The target was an Arc family DNA-binding protein from Xanthomonas axonopodis: MARNDPQVNIRLPASLKTGLDEAAEKAGRSLTAEIVYRLEQSLAGQAGVPMQVDPQRVVHDAYRAAAEMAEMLERYQAENKARLAKIKPRSEEATVLRAQVERGDEALQHYQLDRQRLFTLLGEIAIEKARGADPDGKWIKRRARELELGLFELI

The starting design was an 88-residue minibinder: MAELEEEFLEAFERFLQSASKPLLENEKFLKAIKKLMQRGLEIMQILSSDDSSGGSDESKEIKKMERLEDALDELAEDIKEVKKLIKQ

The two are predicted to dock like this:
């Protein structure tokens, strides 16, 4: 792994972590390496497509990814908020969990905004196709930037 | 939830395929149909928002239903605007 890689902190459902632990052990790599490997495989499944990847499909896949992340984070935050309601409000545990919930709510808002923006972009693509156009990567990148979707520059 | 949004988008695409060319060139129509699309997304997100596992109560359900009622009222207005533009 590169020494300059950004760090991401996530919590996993126990059954998912157990399955990943078992897969990592069988593969002879760390849990982190297994997660990265599977994420790379998920992204590379799209990259295994020839160099002329369909940019409209990329938008749809990005929308699904944002929606799935938002739904996963919603469940995670619901669990944390339920746990927070059961512990003493002034405890150290409650203080840590409250900060964790706040950060998770901010991340959730980010994914929900991207989900909405990507859905809007999909609708705009549909409109252009109905008008007889076939939006290419340049058109999509420009609209994505105007909608504040930064990641489409790499497609 | 994303499956419902995709079904809505597919229906939206089918509707657009049936629209006349002069209508698709009408900027007011395009703005109205984009607004209708965004309203549909809002409604679907309200419908899916109450998936909390332990914090739900009757007050949350009442607020969700109020949000939905408001969004449906606005959807009806959005639909009226689209229908008006189709008739011209």
């Amino acid at each position: 792994m590169a020494r300059n890689d950004p760090q991401v902190n996530i919590r996993l459902p126990a059954s998912l972590k157990t399955g990943l632990d078992e897969a990592a052990e069988k593969a002879g790599r760390s849990l982190t390496a297994e997660i990265v490997y599977r994420l790379e495989q998920s992204l590379a499944g799209q990259a295994g497509v020839p160099m002329q990847v369909d940019p409209q499909r990329v938008v749809h896949d990005a929308y699904r990814a944002a929606a799935e992340m938002a739904e996963m984070l919603e469940r995670y935050q619901a669990e944390n908020k339920a746990r927070l309601a059961k512990i003493k409000p002034r405890s150290e545990e409650a203080t840590v969990l409250r900060a964790q919930v706040e950060r998770g709510d901010e991340a959730l808002q980010h994914y929900q905004l991207d989900r909405q923006r990507l859905f809007t972009l999909l609708g705009e693509i549909a409109i252009e196709k109905a008008r007889g156009a076939d939006p290419d990567g340049k058109w999509i990148k420009r609209r994505a930037r105007e909608l504040e979707l930064g990641l489409f520059e790499l497609i | 939830m994303a499956e419902l949004e995709e079904e809505f988008l597919e229906a939206f695409e089918r509707f657009l395929q049936s629209a006349s060319k002069p209508l698709l060139e009408n900027e007011k129509f395009l703005k109205a149909i984009k607004k209708l699309m965004q309203r549909g997304l809002e409604i679907m997100q309200i419908l899916s928002s109450d998936d909390s596992s332990g914090g739900s109560d009757e007050s949350k359900e009442i607020k969700k239903m109020e949000r939905l009622e408001d969004a449906l009222d606005e959807l009806a207005e959005d639909i009226k605007e689209v229908k008006k533009l189709i008739k011209q």

The site was mostly helical. Target F119, L122, G123, A126, I127 and A130 formed a nonpolar strip, bordered by polar residues including R64, R115, Q116, E124 and R131. The binder covered it with helices 1 and 3 and part of helix 2.

All structures and binding changes here were computed, not observed. Each step made swaps in the binder template, meaning the best design so far.

## Step 1: E25P, M37F

Together, E25P and M37F were predicted to diminish binding greatly. Binder M37 had rested against target F119, T120 and G123, while E25 only grazed target R131. The variant could not be placed reliably. A rigid ring may have crowded the strip, or proline may have disrupted helix 2.

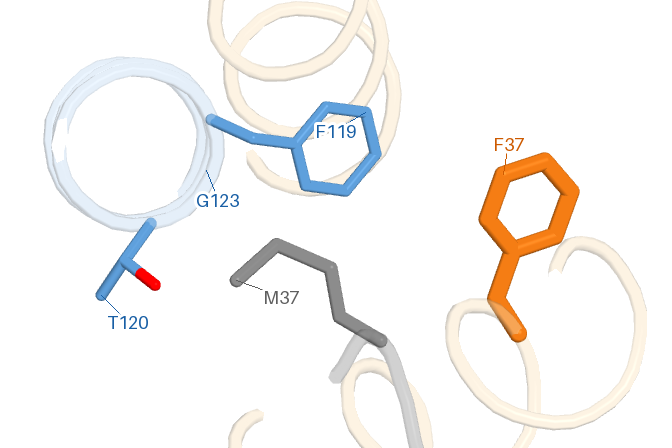
M37F overlaid on the template's pose near target F119, T120 and G123, with the old side chain gray, the new one orange and target residues blue. Throughout, dashed lines are the polar contacts of just the one model drawn; some don't hold up in repeat predictions, and the text doesn't count them.

## Step 2: E5D, L9F, L16A

The swaps E5D, L9F and L16A were computed to be highly unfavorable. In helix 1, E5 had made a hydrogen bond to target Y63 and a salt bridge to R115. Binder L9 had covered target F119 and L122, and L16 had covered A126 and I127. No dependable pose emerged, leaving shorter reach at 5 and 16 or excess bulk at 9 as possible causes.

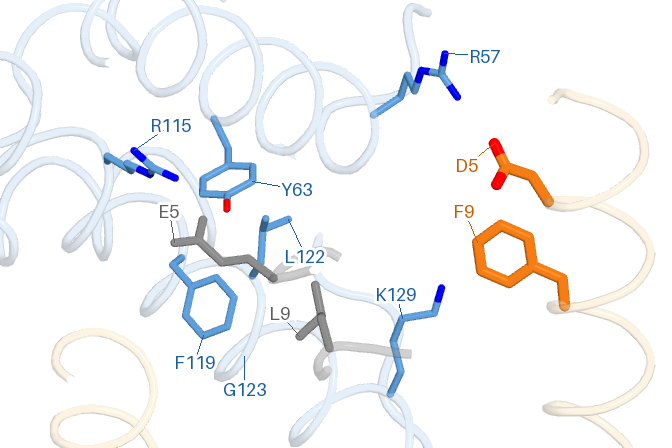
E5D and L9F overlaid on the template's pose, near target residues including Y63, R115, F119 and L122.

## Step 3: E13P, L16Q, L24I

With E13P, L16Q and L24I, predicted binding diminished sharply. The original residues had lain along target A126, I127 and A130, and the new arrangement was uncertain. Proline lacks the backbone hydrogen a helix needs, and glutamine suits a nonpolar patch poorly, but no single swap could be blamed.

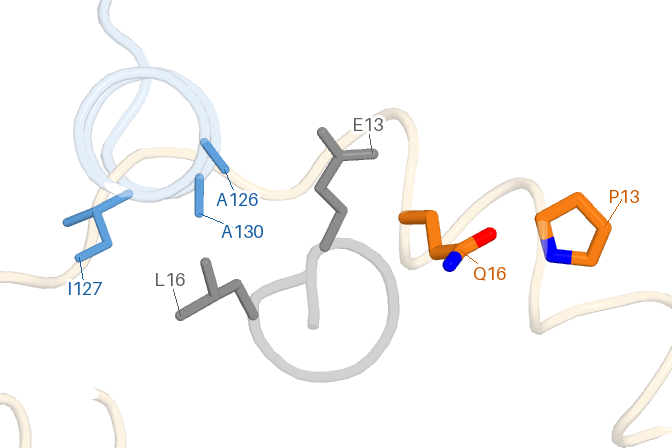
L16Q and E13P superimposed on the template's pose beside target A126, I127 and A130.

## Step 4: E5N, L24I

Pairing E5N with L24I was computed to be strongly unfavorable. Neutral asparagine could not keep the salt bridge to target R115. Binder L24 had touched target A130 and formed a backbone hydrogen bond with R131, a fit that isoleucine's earlier branching might have disturbed. Without a trustworthy pose, both explanations remained tentative.

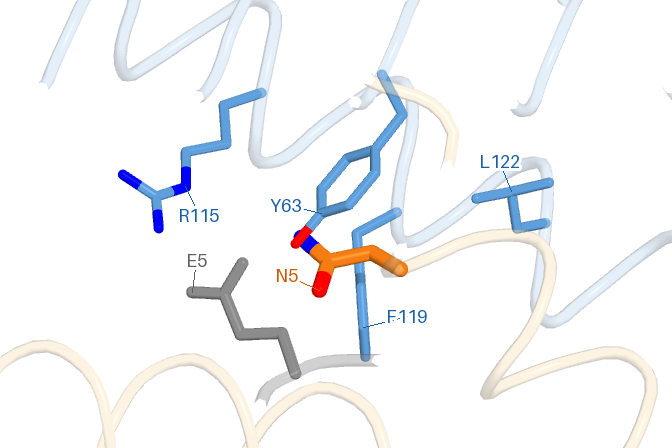
E5N overlaid on the template's pose among target Y63, R115, F119 and L122.

## Step 5: F8L, S53R

F8L and S53R left predicted binding about the same and were not kept. Leucine met target F119 as phenylalanine had, suggesting that position 8 did not require a ring. In a binder loop, R53 only brushed target A78, where serine had made no lasting contact.

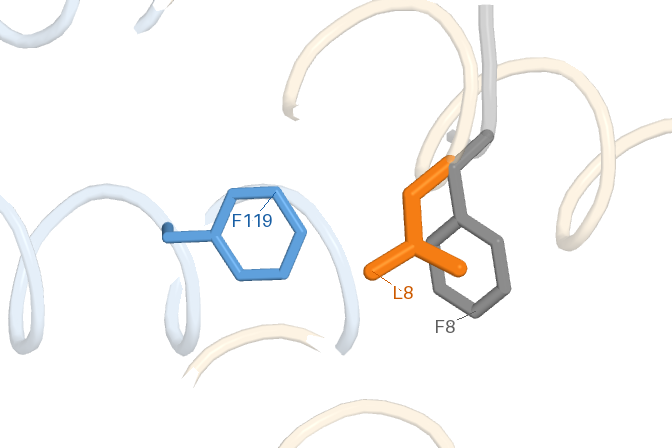
F8L beside target F119.

## Step 6: L16N, L24E, L41M

Binding was predicted to diminish steeply with L16N, L24E and L41M. The leucines had contacted target A126 and I127, A130, and Q116 and F119, respectively. The variant's placement was unresolved. Polar groups at 16 and 24 were plausibly costly to bury, though methionine's part could not be separated.

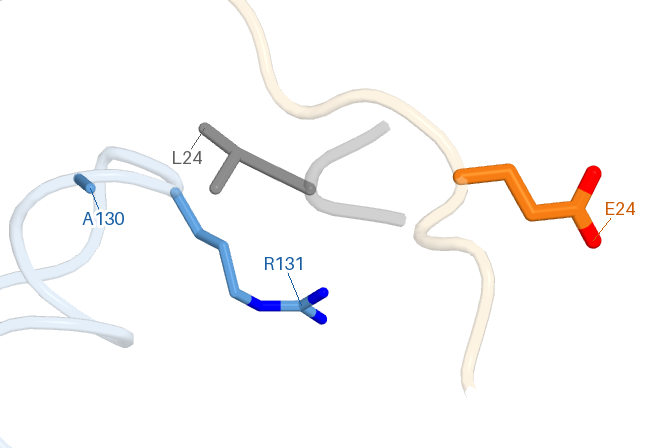
L24E superimposed on the template's pose by target A130 and R131.

## Step 7: L9A, L16Q

L9A with L16Q was computed to be very unfavorable, so the starting design remained the template. Both leucines had joined helix 1 to the nonpolar strip, and no reliable complex replaced that arrangement. Alanine probably left target F119 and L122 less covered, while glutamine may have matched A126 and I127 poorly.

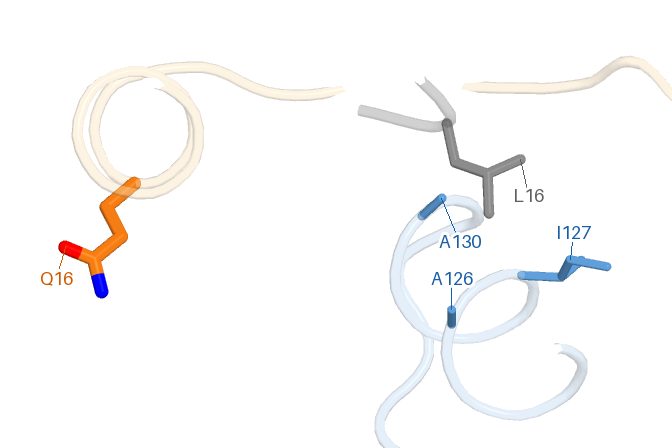
L16Q overlaid on the template's pose near target A126, I127 and A130.

## Step 8: M1S, L41Y

M1S and L41Y were predicted to boost binding, and both entered the template. Y41 kept leucine's contacts with target Q116 and F119, and binder M44 now reached F119 too. Tyrosine's ring and hydroxyl may have suited this partly polar edge. M1 had leaned on target R115, whereas S1 merely skimmed it and E71. Neither swap was tested alone.

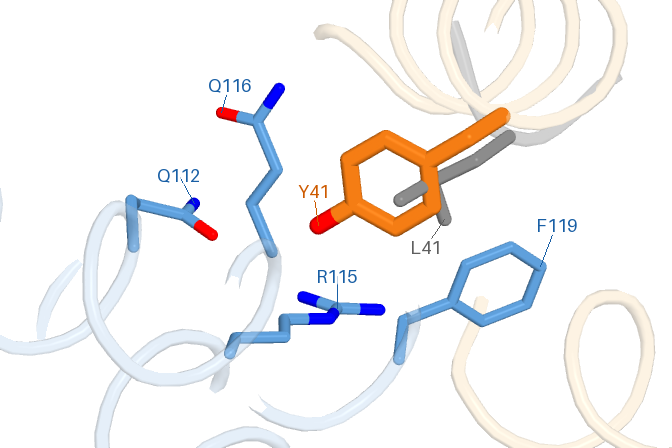
L41Y with target Q112, R115, Q116 and F119.

## Step 9: L30V, E61M

The combination of L30V and E61M was computed to be favorable and was carried forward. L30 had contacted target R131, and V30 touched I127 as well. Nearby, binder E27 gained a salt bridge to target R131, I33 met I127, and L16 met A130. The smaller valine may have let helix 3 settle closer. Position 61 in helix 4 had no steady target contact either way, though it could have acted indirectly.

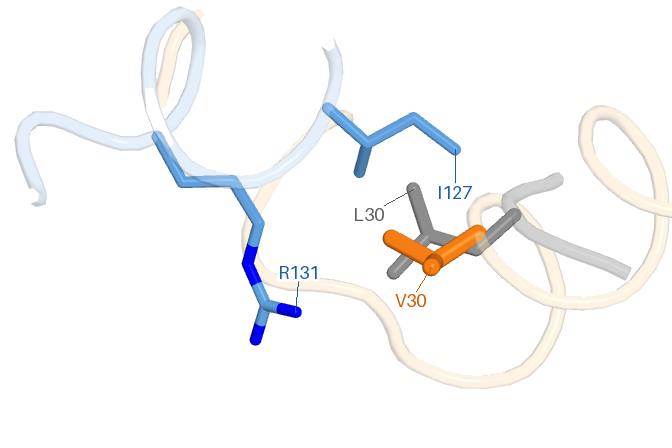
L30V next to target I127 and R131.

## Step 10: L24Q, E27K

L24Q plus E27K was predicted to diminish binding severely. Position 24 lost its contact with target A130 and its backbone hydrogen bond to R131, although glutamine still lay against that arginine. Reversing the charge at 27 removed the salt bridge, and the binder shifted. This end of the site appeared to favor a nonpolar contact beside an acidic one.

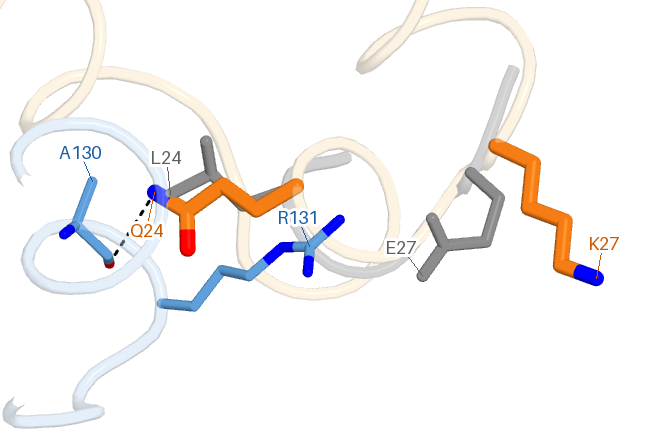
L24Q and E27K near target A130 and R131.

## Step 11: A2I, E13S, E25Q

A predicted boost in binding followed A2I, E13S and E25Q, which all joined the template. A2 had offered a backbone hydrogen bond to target E71, while I2 nestled against A67, E68 and E71. That broader surface may have outweighed contacts lost by binder E6, L16 and I33. S13 only grazed target A126, as glutamate had, and Q25 brushed R131, but their contributions could not be excluded.

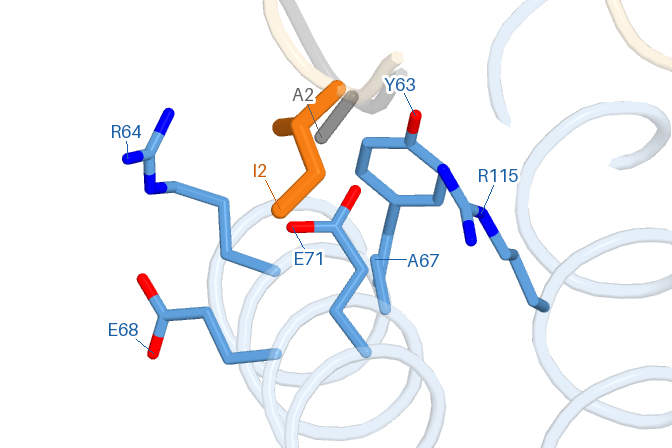
A2I among target residues including A67, E68 and E71.

## Step 12: Q38N, D50S

Q38N and D50S were computed to be roughly neutral, and the template stood. Both amides at 38 hydrogen-bonded to target T120, so either length seemed adequate. Loop position 50 had no stable target contact before or after.

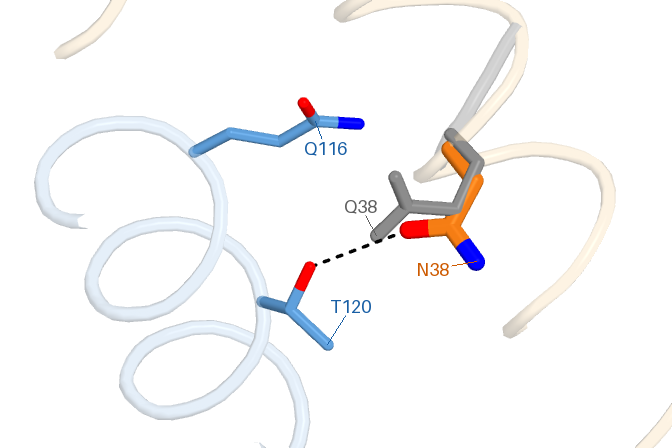
Q38N beside target Q116 and T120.

## Step 13: L9M, M44F

Introducing L9M and M44F was computed to be unfavorable. M9 retained leucine's contacts with target F119 and L122 and added G123, but F44 lost methionine's hold on F119. A flexible chain at 44 may have reached where a rigid ring could not, although the swap at 9 could also have cost something.

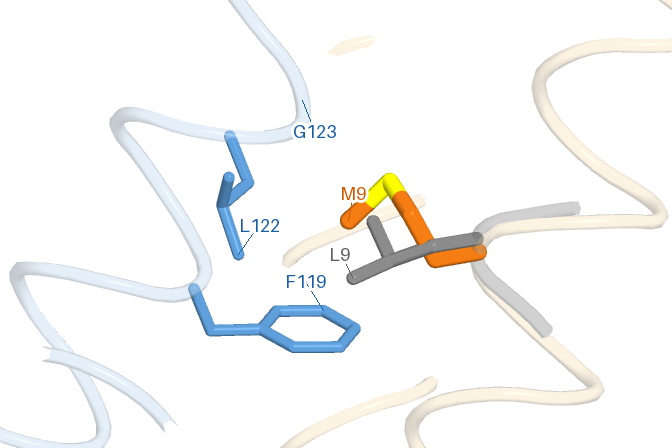
L9M with target F119, L122 and G123.

## Step 14: L16V, K21R

Predicted binding was essentially unchanged by L16V and K21R, and neither was retained. V16 still covered target A126 and I127 and added A130, consistent with a need for nonpolar bulk there. R21 lay against target R131 and hydrogen-bonded to its backbone, where lysine had made only glancing contact. These additions brought no clear computed gain.

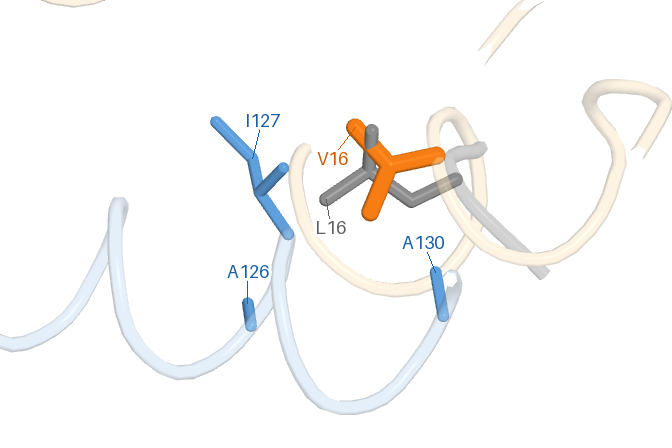
L16V near target A126, I127 and A130.

## Step 15: D78E, I79A

D78E and I79A were computed to make little difference and were dropped. Both positions lay in helix 4 and lacked steady target contacts with either side chain.

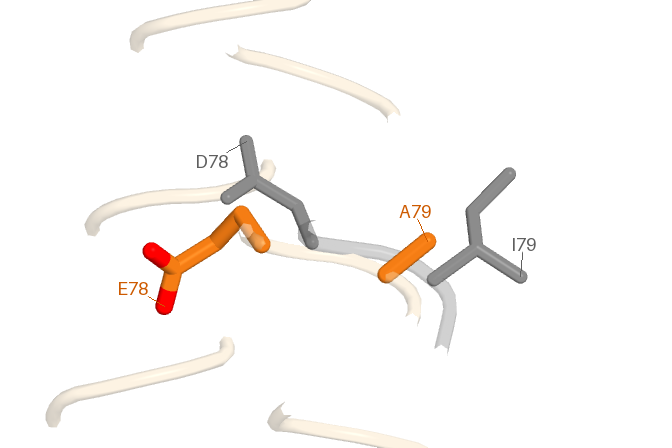
D78E and I79A, with no target residue close enough to draw.

## The resulting design

The best design came from step 11 and carried M1S, A2I, E13S, E25Q, L30V, L41Y and E61M. Together these were predicted to boost binding greatly over the start, with a confidently modelled interface.

Its sequence was: SIELEEEFLEAFSRFLQSASKPLLQNEKFVKAIKKLMQRGYEIMQILSSDDSSGGSDESKMIKKMERLEDALDELAEDIKEVKKLIKQ

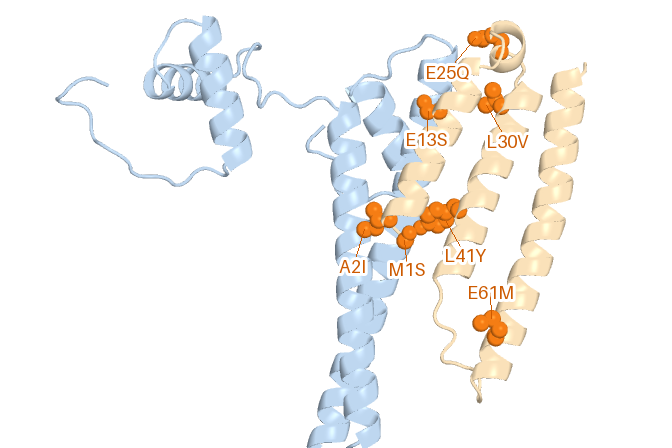
The whole final complex, with the target pale blue, the binder pale orange and side chains that differ from the start as orange spheres.

The predictions favored nonpolar cover along the target's strip. Binder F8, L9, M37, Y41 and M44 surrounded target F119, binder F12, L16 and V30 met I127, and L24 met A130. Leucine at 8 and valine at 16 appeared tolerable. Isoleucine at 2, valine at 30 and tyrosine at 41 each belonged to a favorable combination.

Around the strip, the models favored acidic residues at binder 5, 6 and 27, facing target R115, R64 and R131, and an amide at 38 for T120. They disfavored combinations that put polar residues at 16 or 24, alanine at 9 or 16, phenylalanine at 9, 37 or 44, or proline in the contacting helices, as well as those that shortened E5 or reversed the charge at 27.